Q: The target is the 10 kDa chaperonin from Oomycota, with this sequence: MSSLRKLVPFGNRVLVKRFEAVAKTASGIYLPDAESKQQNEGEVVAVGPGARAPDGTLIPAQSAVGDKVLLPEYGGSSVKLGDKELFLFRDEDILGKLE

The starting minibinder is: SSRVEELLERIRGIEGISEHDAQDAVDFFEHLKKNVEEYDREDVKAYVTVEAKFLDGASPKNKKRFVELAKQAVDAIFNQ

A: All structures and binding effects here come from computation rather than measurement.

Q: The first mutant changes the binder's phenylalanine 28 to leucine, histidine 31 to tyrosine and valine 50 to leucine. On the target, Phe28 touches Leu7 and Phe10, His31 touches Lys6, and Val50 touches Val79 and Leu88. What happens?

A: It comes out behind in the prediction. The new side chains keep those partners and Leu50 also reaches the target's Ser77, so the contacts do not explain the decline.

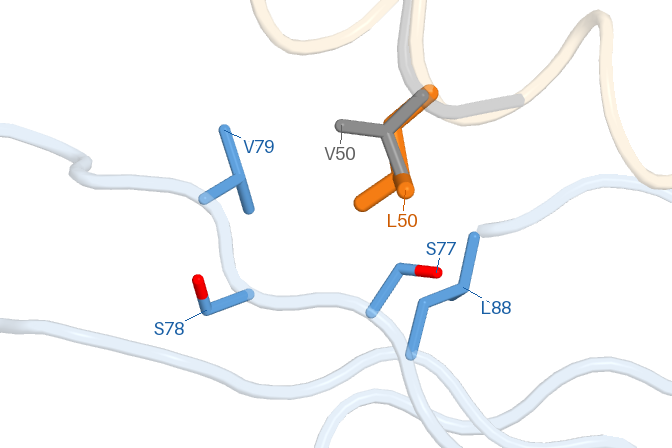
Valine 50 to leucine near the target's Ser77, Val79 and Leu88, with the old side chain gray, the new one orange and target residues blue. These views use one predicted model apiece and draw its polar contacts as dashes; the description keeps to bonds found in a majority of the models.

Q: What about valine 50 to isoleucine alone, in helix 3 against the target's Val79 and Leu88?

A: That is predicted to be neutral, and the start remains the running best. Ile50 keeps Val79 but loses Leu88, so the extra carbon seems to buy nothing.

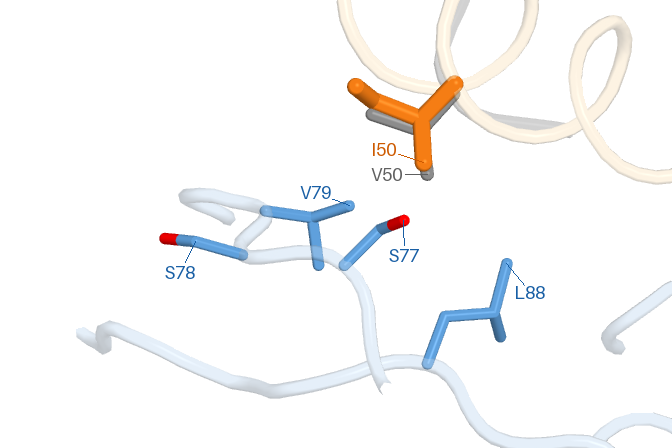
Valine 50 to isoleucine beside the target's Val79 and Leu88.

Q: Take glutamate 38 to isoleucine with glutamate 51 to serine. Glu38 touches the target's Ser3 and pairs with Lys6. Glu51 forms a salt bridge with the target's Arg13, hydrogen-bonds to Phe10's backbone and lies against Phe10 and Leu88.

A: The pair is expected to reduce affinity, and no reliable binding arrangement emerges. Removing acids that face positive target residues is a plausible cause.

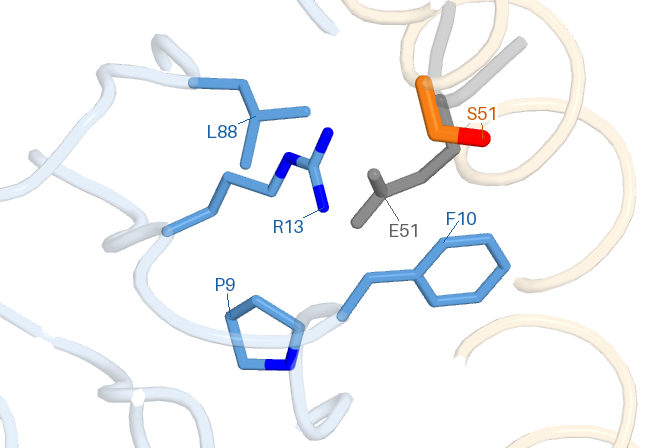
Glutamate 51 to serine near the target's Phe10, Arg13 and Leu88.

Q: And alanine 25 to leucine, aspartate 43 to glutamate and phenylalanine 54 to tryptophan? On the target, Ala25 meets Phe10, Asp43 meets Leu81 and Gly82's backbone, and Phe54 meets Arg13, Leu88 and Arg90.

A: These are expected to hurt, leaving the binder's placement uncertain. Every side chain grows, so crowding is possible, but none can be blamed individually.

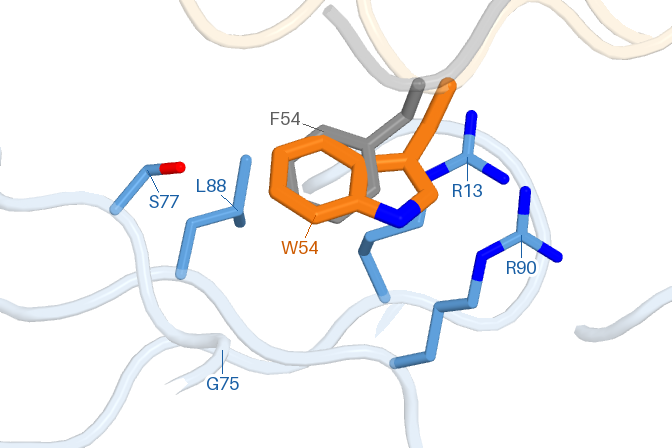
Phenylalanine 54 to tryptophan among the target's Arg13, Leu88 and Arg90.

Q: Consider histidine 20 to glutamine, aspartate 24 to threonine and glutamate 51 to methionine. His20 rests on the target's Arg52, Asp24 contacts Phe10 and Gly11's backbone, and Glu51 pairs with Arg13.

A: The combination is predicted to be deleterious. Gln20 shifts to the target's Pro49 and Gly50, Thr24 touches Val8 and Phe10, and Met51 touches Pro9, Phe10 and Leu88. Methionine preserves packing but not the salt bridge or backbone hydrogen bond, which may matter.

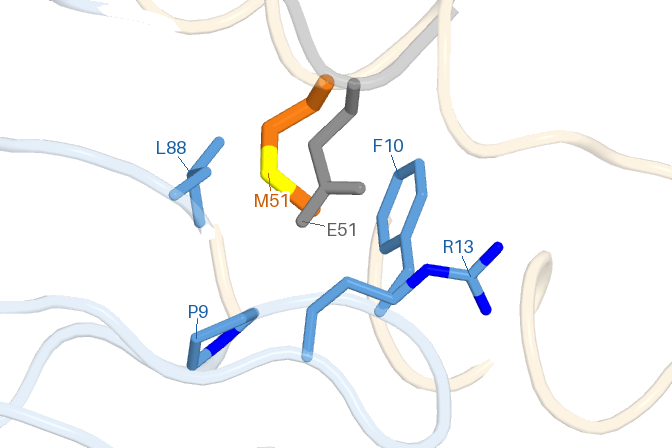
Glutamate 51 to methionine beside the target's Pro9, Phe10, Arg13 and Leu88.

Q: How about glutamate 38 to alanine, aspartate 43 to isoleucine and glutamate 51 to alanine? These acids engage the target's Lys6, Gly82 and Arg13, respectively.

A: This mutant falls far behind in the prediction, with no dependable model of the complex. The replacements offer neither charge nor side-chain hydrogen bonds, probably a poor match for those partners.

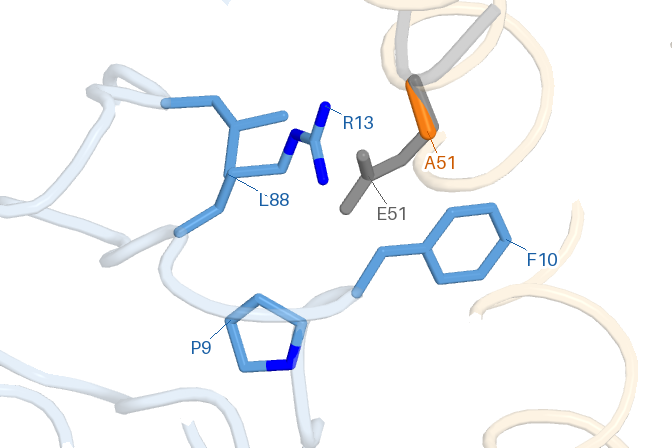
Glutamate 51 to alanine near the target's Phe10 and Arg13.

Q: What of glutamate 51 to aspartate with phenylalanine 66 to asparagine? Both original residues touch the target's Phe10, the latter from helix 4.

A: They are expected to reduce affinity sharply, and the binding position is unresolved. Aspartate keeps the charge but may be too short, while asparagine removes a nonpolar neighbor of Phe10.

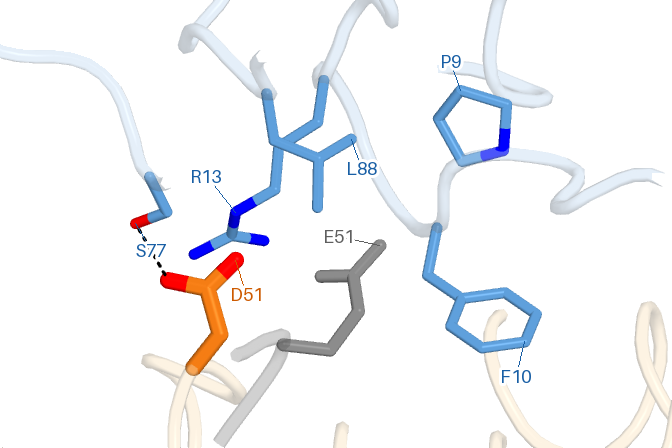
Glutamate 51 to aspartate near the target's Phe10, Arg13 and Leu88.

Q: Suppose we change aspartate 24 to lysine and glutamate 51 to phenylalanine, where both acids bond to the target's backbone around Phe10 and Gly11?

A: That is predicted to be strongly deleterious, with no trustworthy placement. Trading acids for a positive charge and a bulky ring probably sits badly near the target's Arg13.

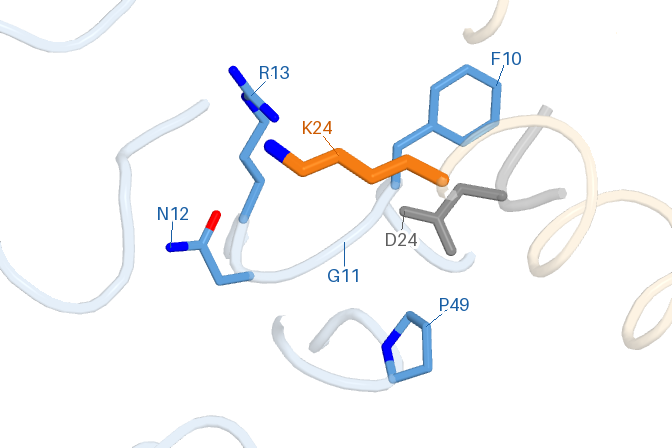
Aspartate 24 to lysine near the target's Phe10, Gly11 and Arg13.

Q: Now tyrosine 47 to valine, phenylalanine 54 to isoleucine and phenylalanine 66 to glutamine. On the target, Tyr47 covers Leu7, Leu15, Val79 and Leu88, Phe54 covers Arg13, Leu88 and Arg90, and Phe66 touches Phe10.

A: Together they are expected to hurt badly, and the modelled arrangement is unreliable. Losing these rings at once may strip away too much nonpolar packing.

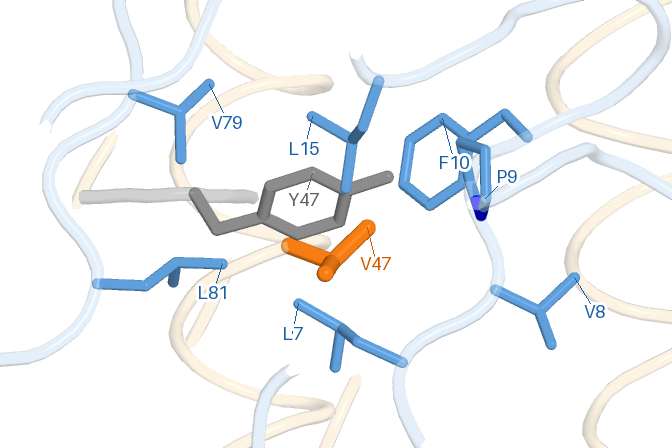
Tyrosine 47 to valine near the target's Leu7, Leu15 and Val79.

Q: What does histidine 20 to glutamine do alone, in helix 2 against the target's Arg52?

A: It is expected to enhance affinity and becomes the running best. Gln20 stays against Arg52 and hydrogen-bonds to its backbone, which a flexible amide may reach more easily. The binder's Tyr39 and Tyr47 also gain bonds to the target's backbone at Lys6 and Phe10. The earlier mutant containing Gln20 probably suffered from its other mutations.

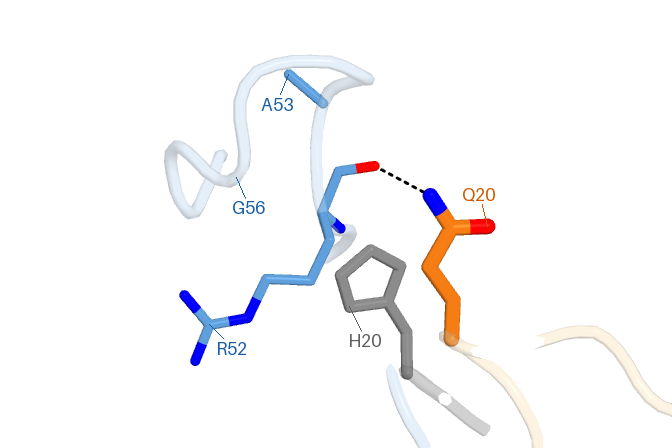
Histidine 20 to glutamine beside the target's Arg52.

Q: With Gln20 in place, what about valine 50 to isoleucine again? Val50 now touches the target's Ser77, Val79 and Leu88.

A: Here it comes out behind in the prediction. Ile50 retains only Ser77, and the binder's Tyr47 loses the target's Phe10. Isoleucine seems to fit no better than valine, at a cost that depends on its surroundings.

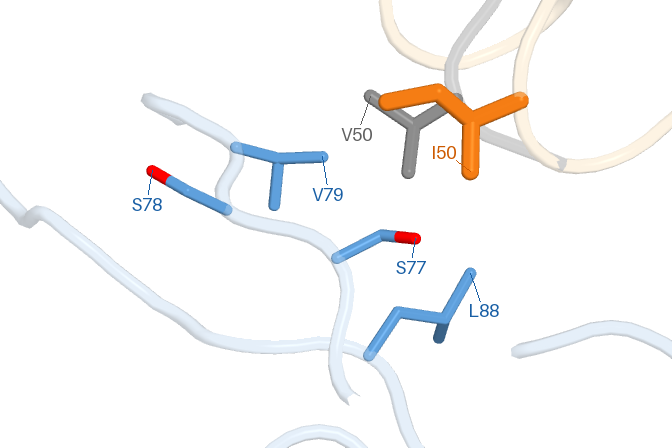
Valine 50 to isoleucine near the target's Ser77, Val79 and Leu88.

Q: Take glutamate 5 to aspartate, aspartate 43 to glutamate and alanine 46 to isoleucine. Glu5 and Ala46 have no stable target contact, while Asp43 meets the target's Leu81 and Gly82.

A: The set is predicted to be beneficial, and the running best takes all three. Glu43 hydrogen-bonds to the target's Ser2 and Ser3 and touches Leu4 and Leu81. Ile46 also meets Leu81, while Asp5 has no steady partner. Longer reach and added nonpolar surface may both contribute.

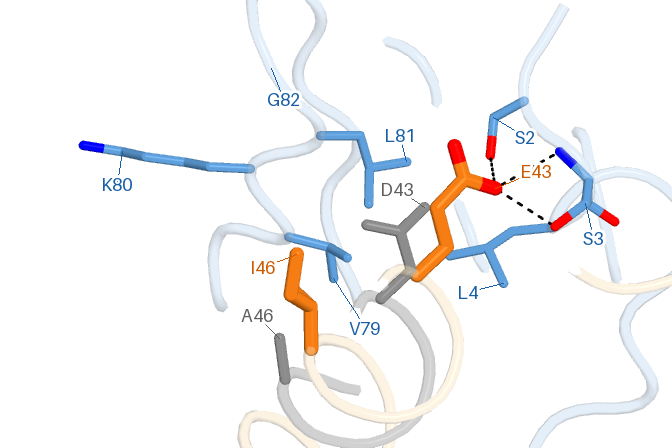
Aspartate 43 to glutamate and alanine 46 to isoleucine near the target's Ser2, Ser3, Leu4 and Leu81.

Q: And lysine 53 to glutamate, where the lysine only grazes the target's Ser77?

A: It is expected to reduce affinity. Glu53 gains a hydrogen bond to Ser77, so the contacts leave this result unexplained.

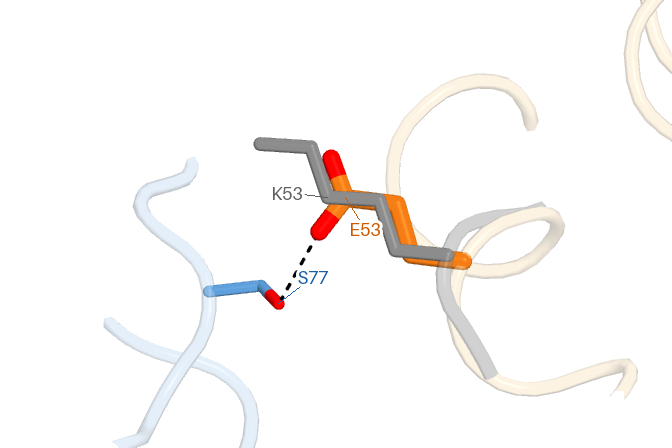
Lysine 53 to glutamate beside the target's Ser77.

Q: What about histidine 31 to glutamate plus valine 50 to isoleucine? His31 now lies on the target's Val8, and Val50 on Ser77, Val79 and Leu88.

A: The prediction puts this mutant far behind. Glu31 only brushes the target's Lys6 and Val8, Ile50 keeps just Val79, and the binder's hydrogen bonds to Ser3 disappear. Looser packing at both positions may be responsible.

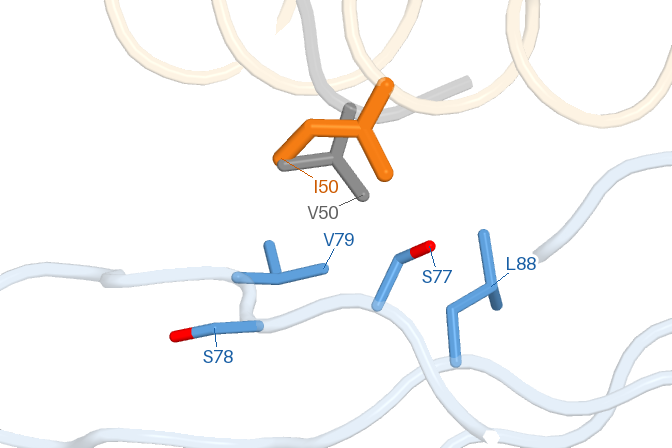
Valine 50 to isoleucine with the target's Ser77, Val79 and Leu88.

Q: Consider aspartate 24 to tyrosine, glutamate 43 to leucine and aspartate 56 to glutamine. On the target, Asp24 touches Phe10 and Gly11, Glu43 bonds to Ser2 and Ser3, and the loop residue Asp56 pairs with Arg90.

A: These are expected to hurt considerably. Tyr24 extends to the target's Asn12, Ala51 and Arg52, but Leu43 loses the serine bonds and Gln56 touches Arg90 without a salt bridge. The added packing apparently cannot replace those polar interactions.

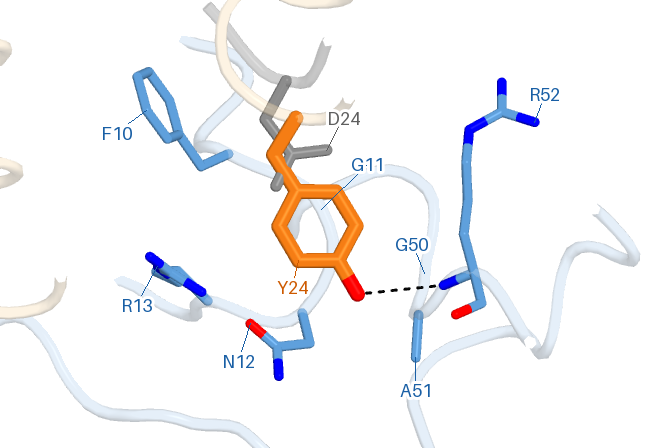
Aspartate 24 to tyrosine near the target's Phe10, Gly11, Asn12, Ala51 and Arg52.

Q: How do glutamine 23 to leucine and tyrosine 47 to leucine fare? Gln23 has no lasting target contact. Tyr47 now touches the target's Leu7, Pro9, Phe10 and Leu88 and bonds to Phe10's backbone.

A: They come out ahead in the prediction and join the running best. Leu23 skims the target's Arg52, and Leu47 keeps Leu7 and Pro9. The binder's Val48 now touches Phe10, Glu51 regains its bond to Phe10's backbone, and Glu38 bonds backbone to backbone with Lys6. The smaller leucine may let its neighbors settle closer, though neither mutation is tested alone.

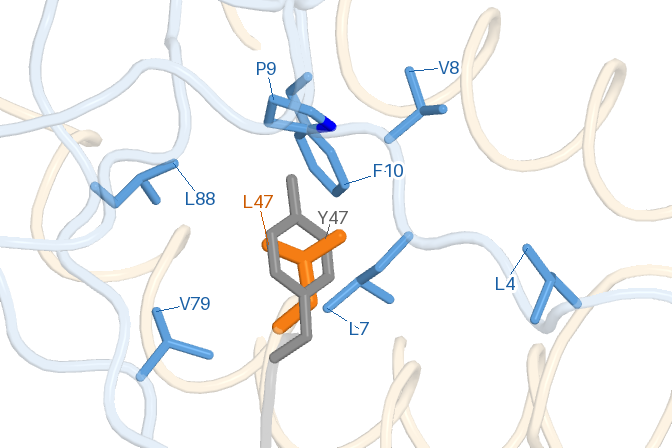
Tyrosine 47 to leucine near the target's Leu7, Pro9 and Phe10.

Q: And valine 44 to threonine with phenylalanine 54 to valine? Val44 lightly touches the target's Leu7, while Phe54 spans Arg13, Ser77, Leu88, Phe89 and Arg90.

A: The pair is predicted to be deleterious. Thr44 has no stable contact, Val54 loses the target's Ser77 and Phe89, and the binder's Asp56 loses its salt bridge to Arg90. Valine may be too small for this broad patch.

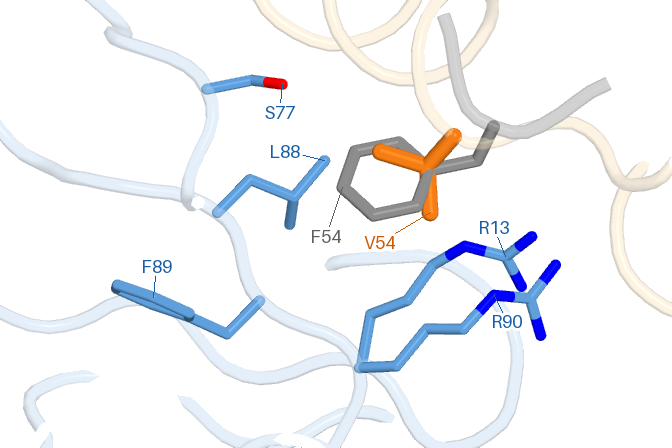
Phenylalanine 54 to valine among the target's Arg13, Ser77, Leu88, Phe89 and Arg90.

Q: Which design is best overall?

A: The one carrying Asp5, Gln20, Leu23, Glu43, Ile46 and Leu47. It comes out far ahead of the start in the prediction, with a confidently modelled interface: SSRVDELLERIRGIEGISEQDALDAVDFFEHLKKNVEEYDREEVKILVTVEAKFLDGASPKNKKRFVELAKQAVDAIFNQ

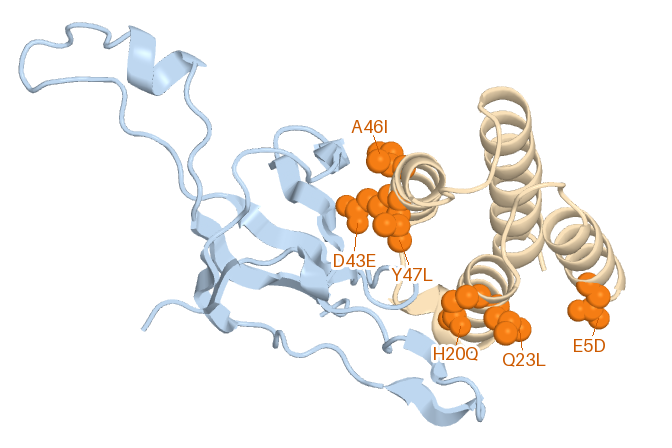
The whole final complex, with the target pale blue, the binder pale orange and side chains that differ from the start as orange spheres.

Q: What does this target want from a binder?

A: The predictions favor nonpolar packing bordered by acids. Binder residues Ala25, Phe28, Val48 and Phe66 surround the target's Phe10. Leu47 covers its Leu7 and Pro9, Ile46 and Val50 cover the patch of Val79, Leu81 and Leu88, and Phe54 spreads over Arg13 and Arg90. The binder's Asp24 and Glu51 pair with the target's Arg13, Asp27 with Arg52, Glu38 with Lys6 and Asp56 with Arg90. Glutamine is favored at binder position 20, although its Arg52 contact does not persist in the final model.

The predictions argue against replacing Glu51, stripping away acids, enlarging Val50, swapping out Phe54 or Phe66, and putting glutamate at 53. Most of those warnings rest on combined mutations, so they are less certain for any single position.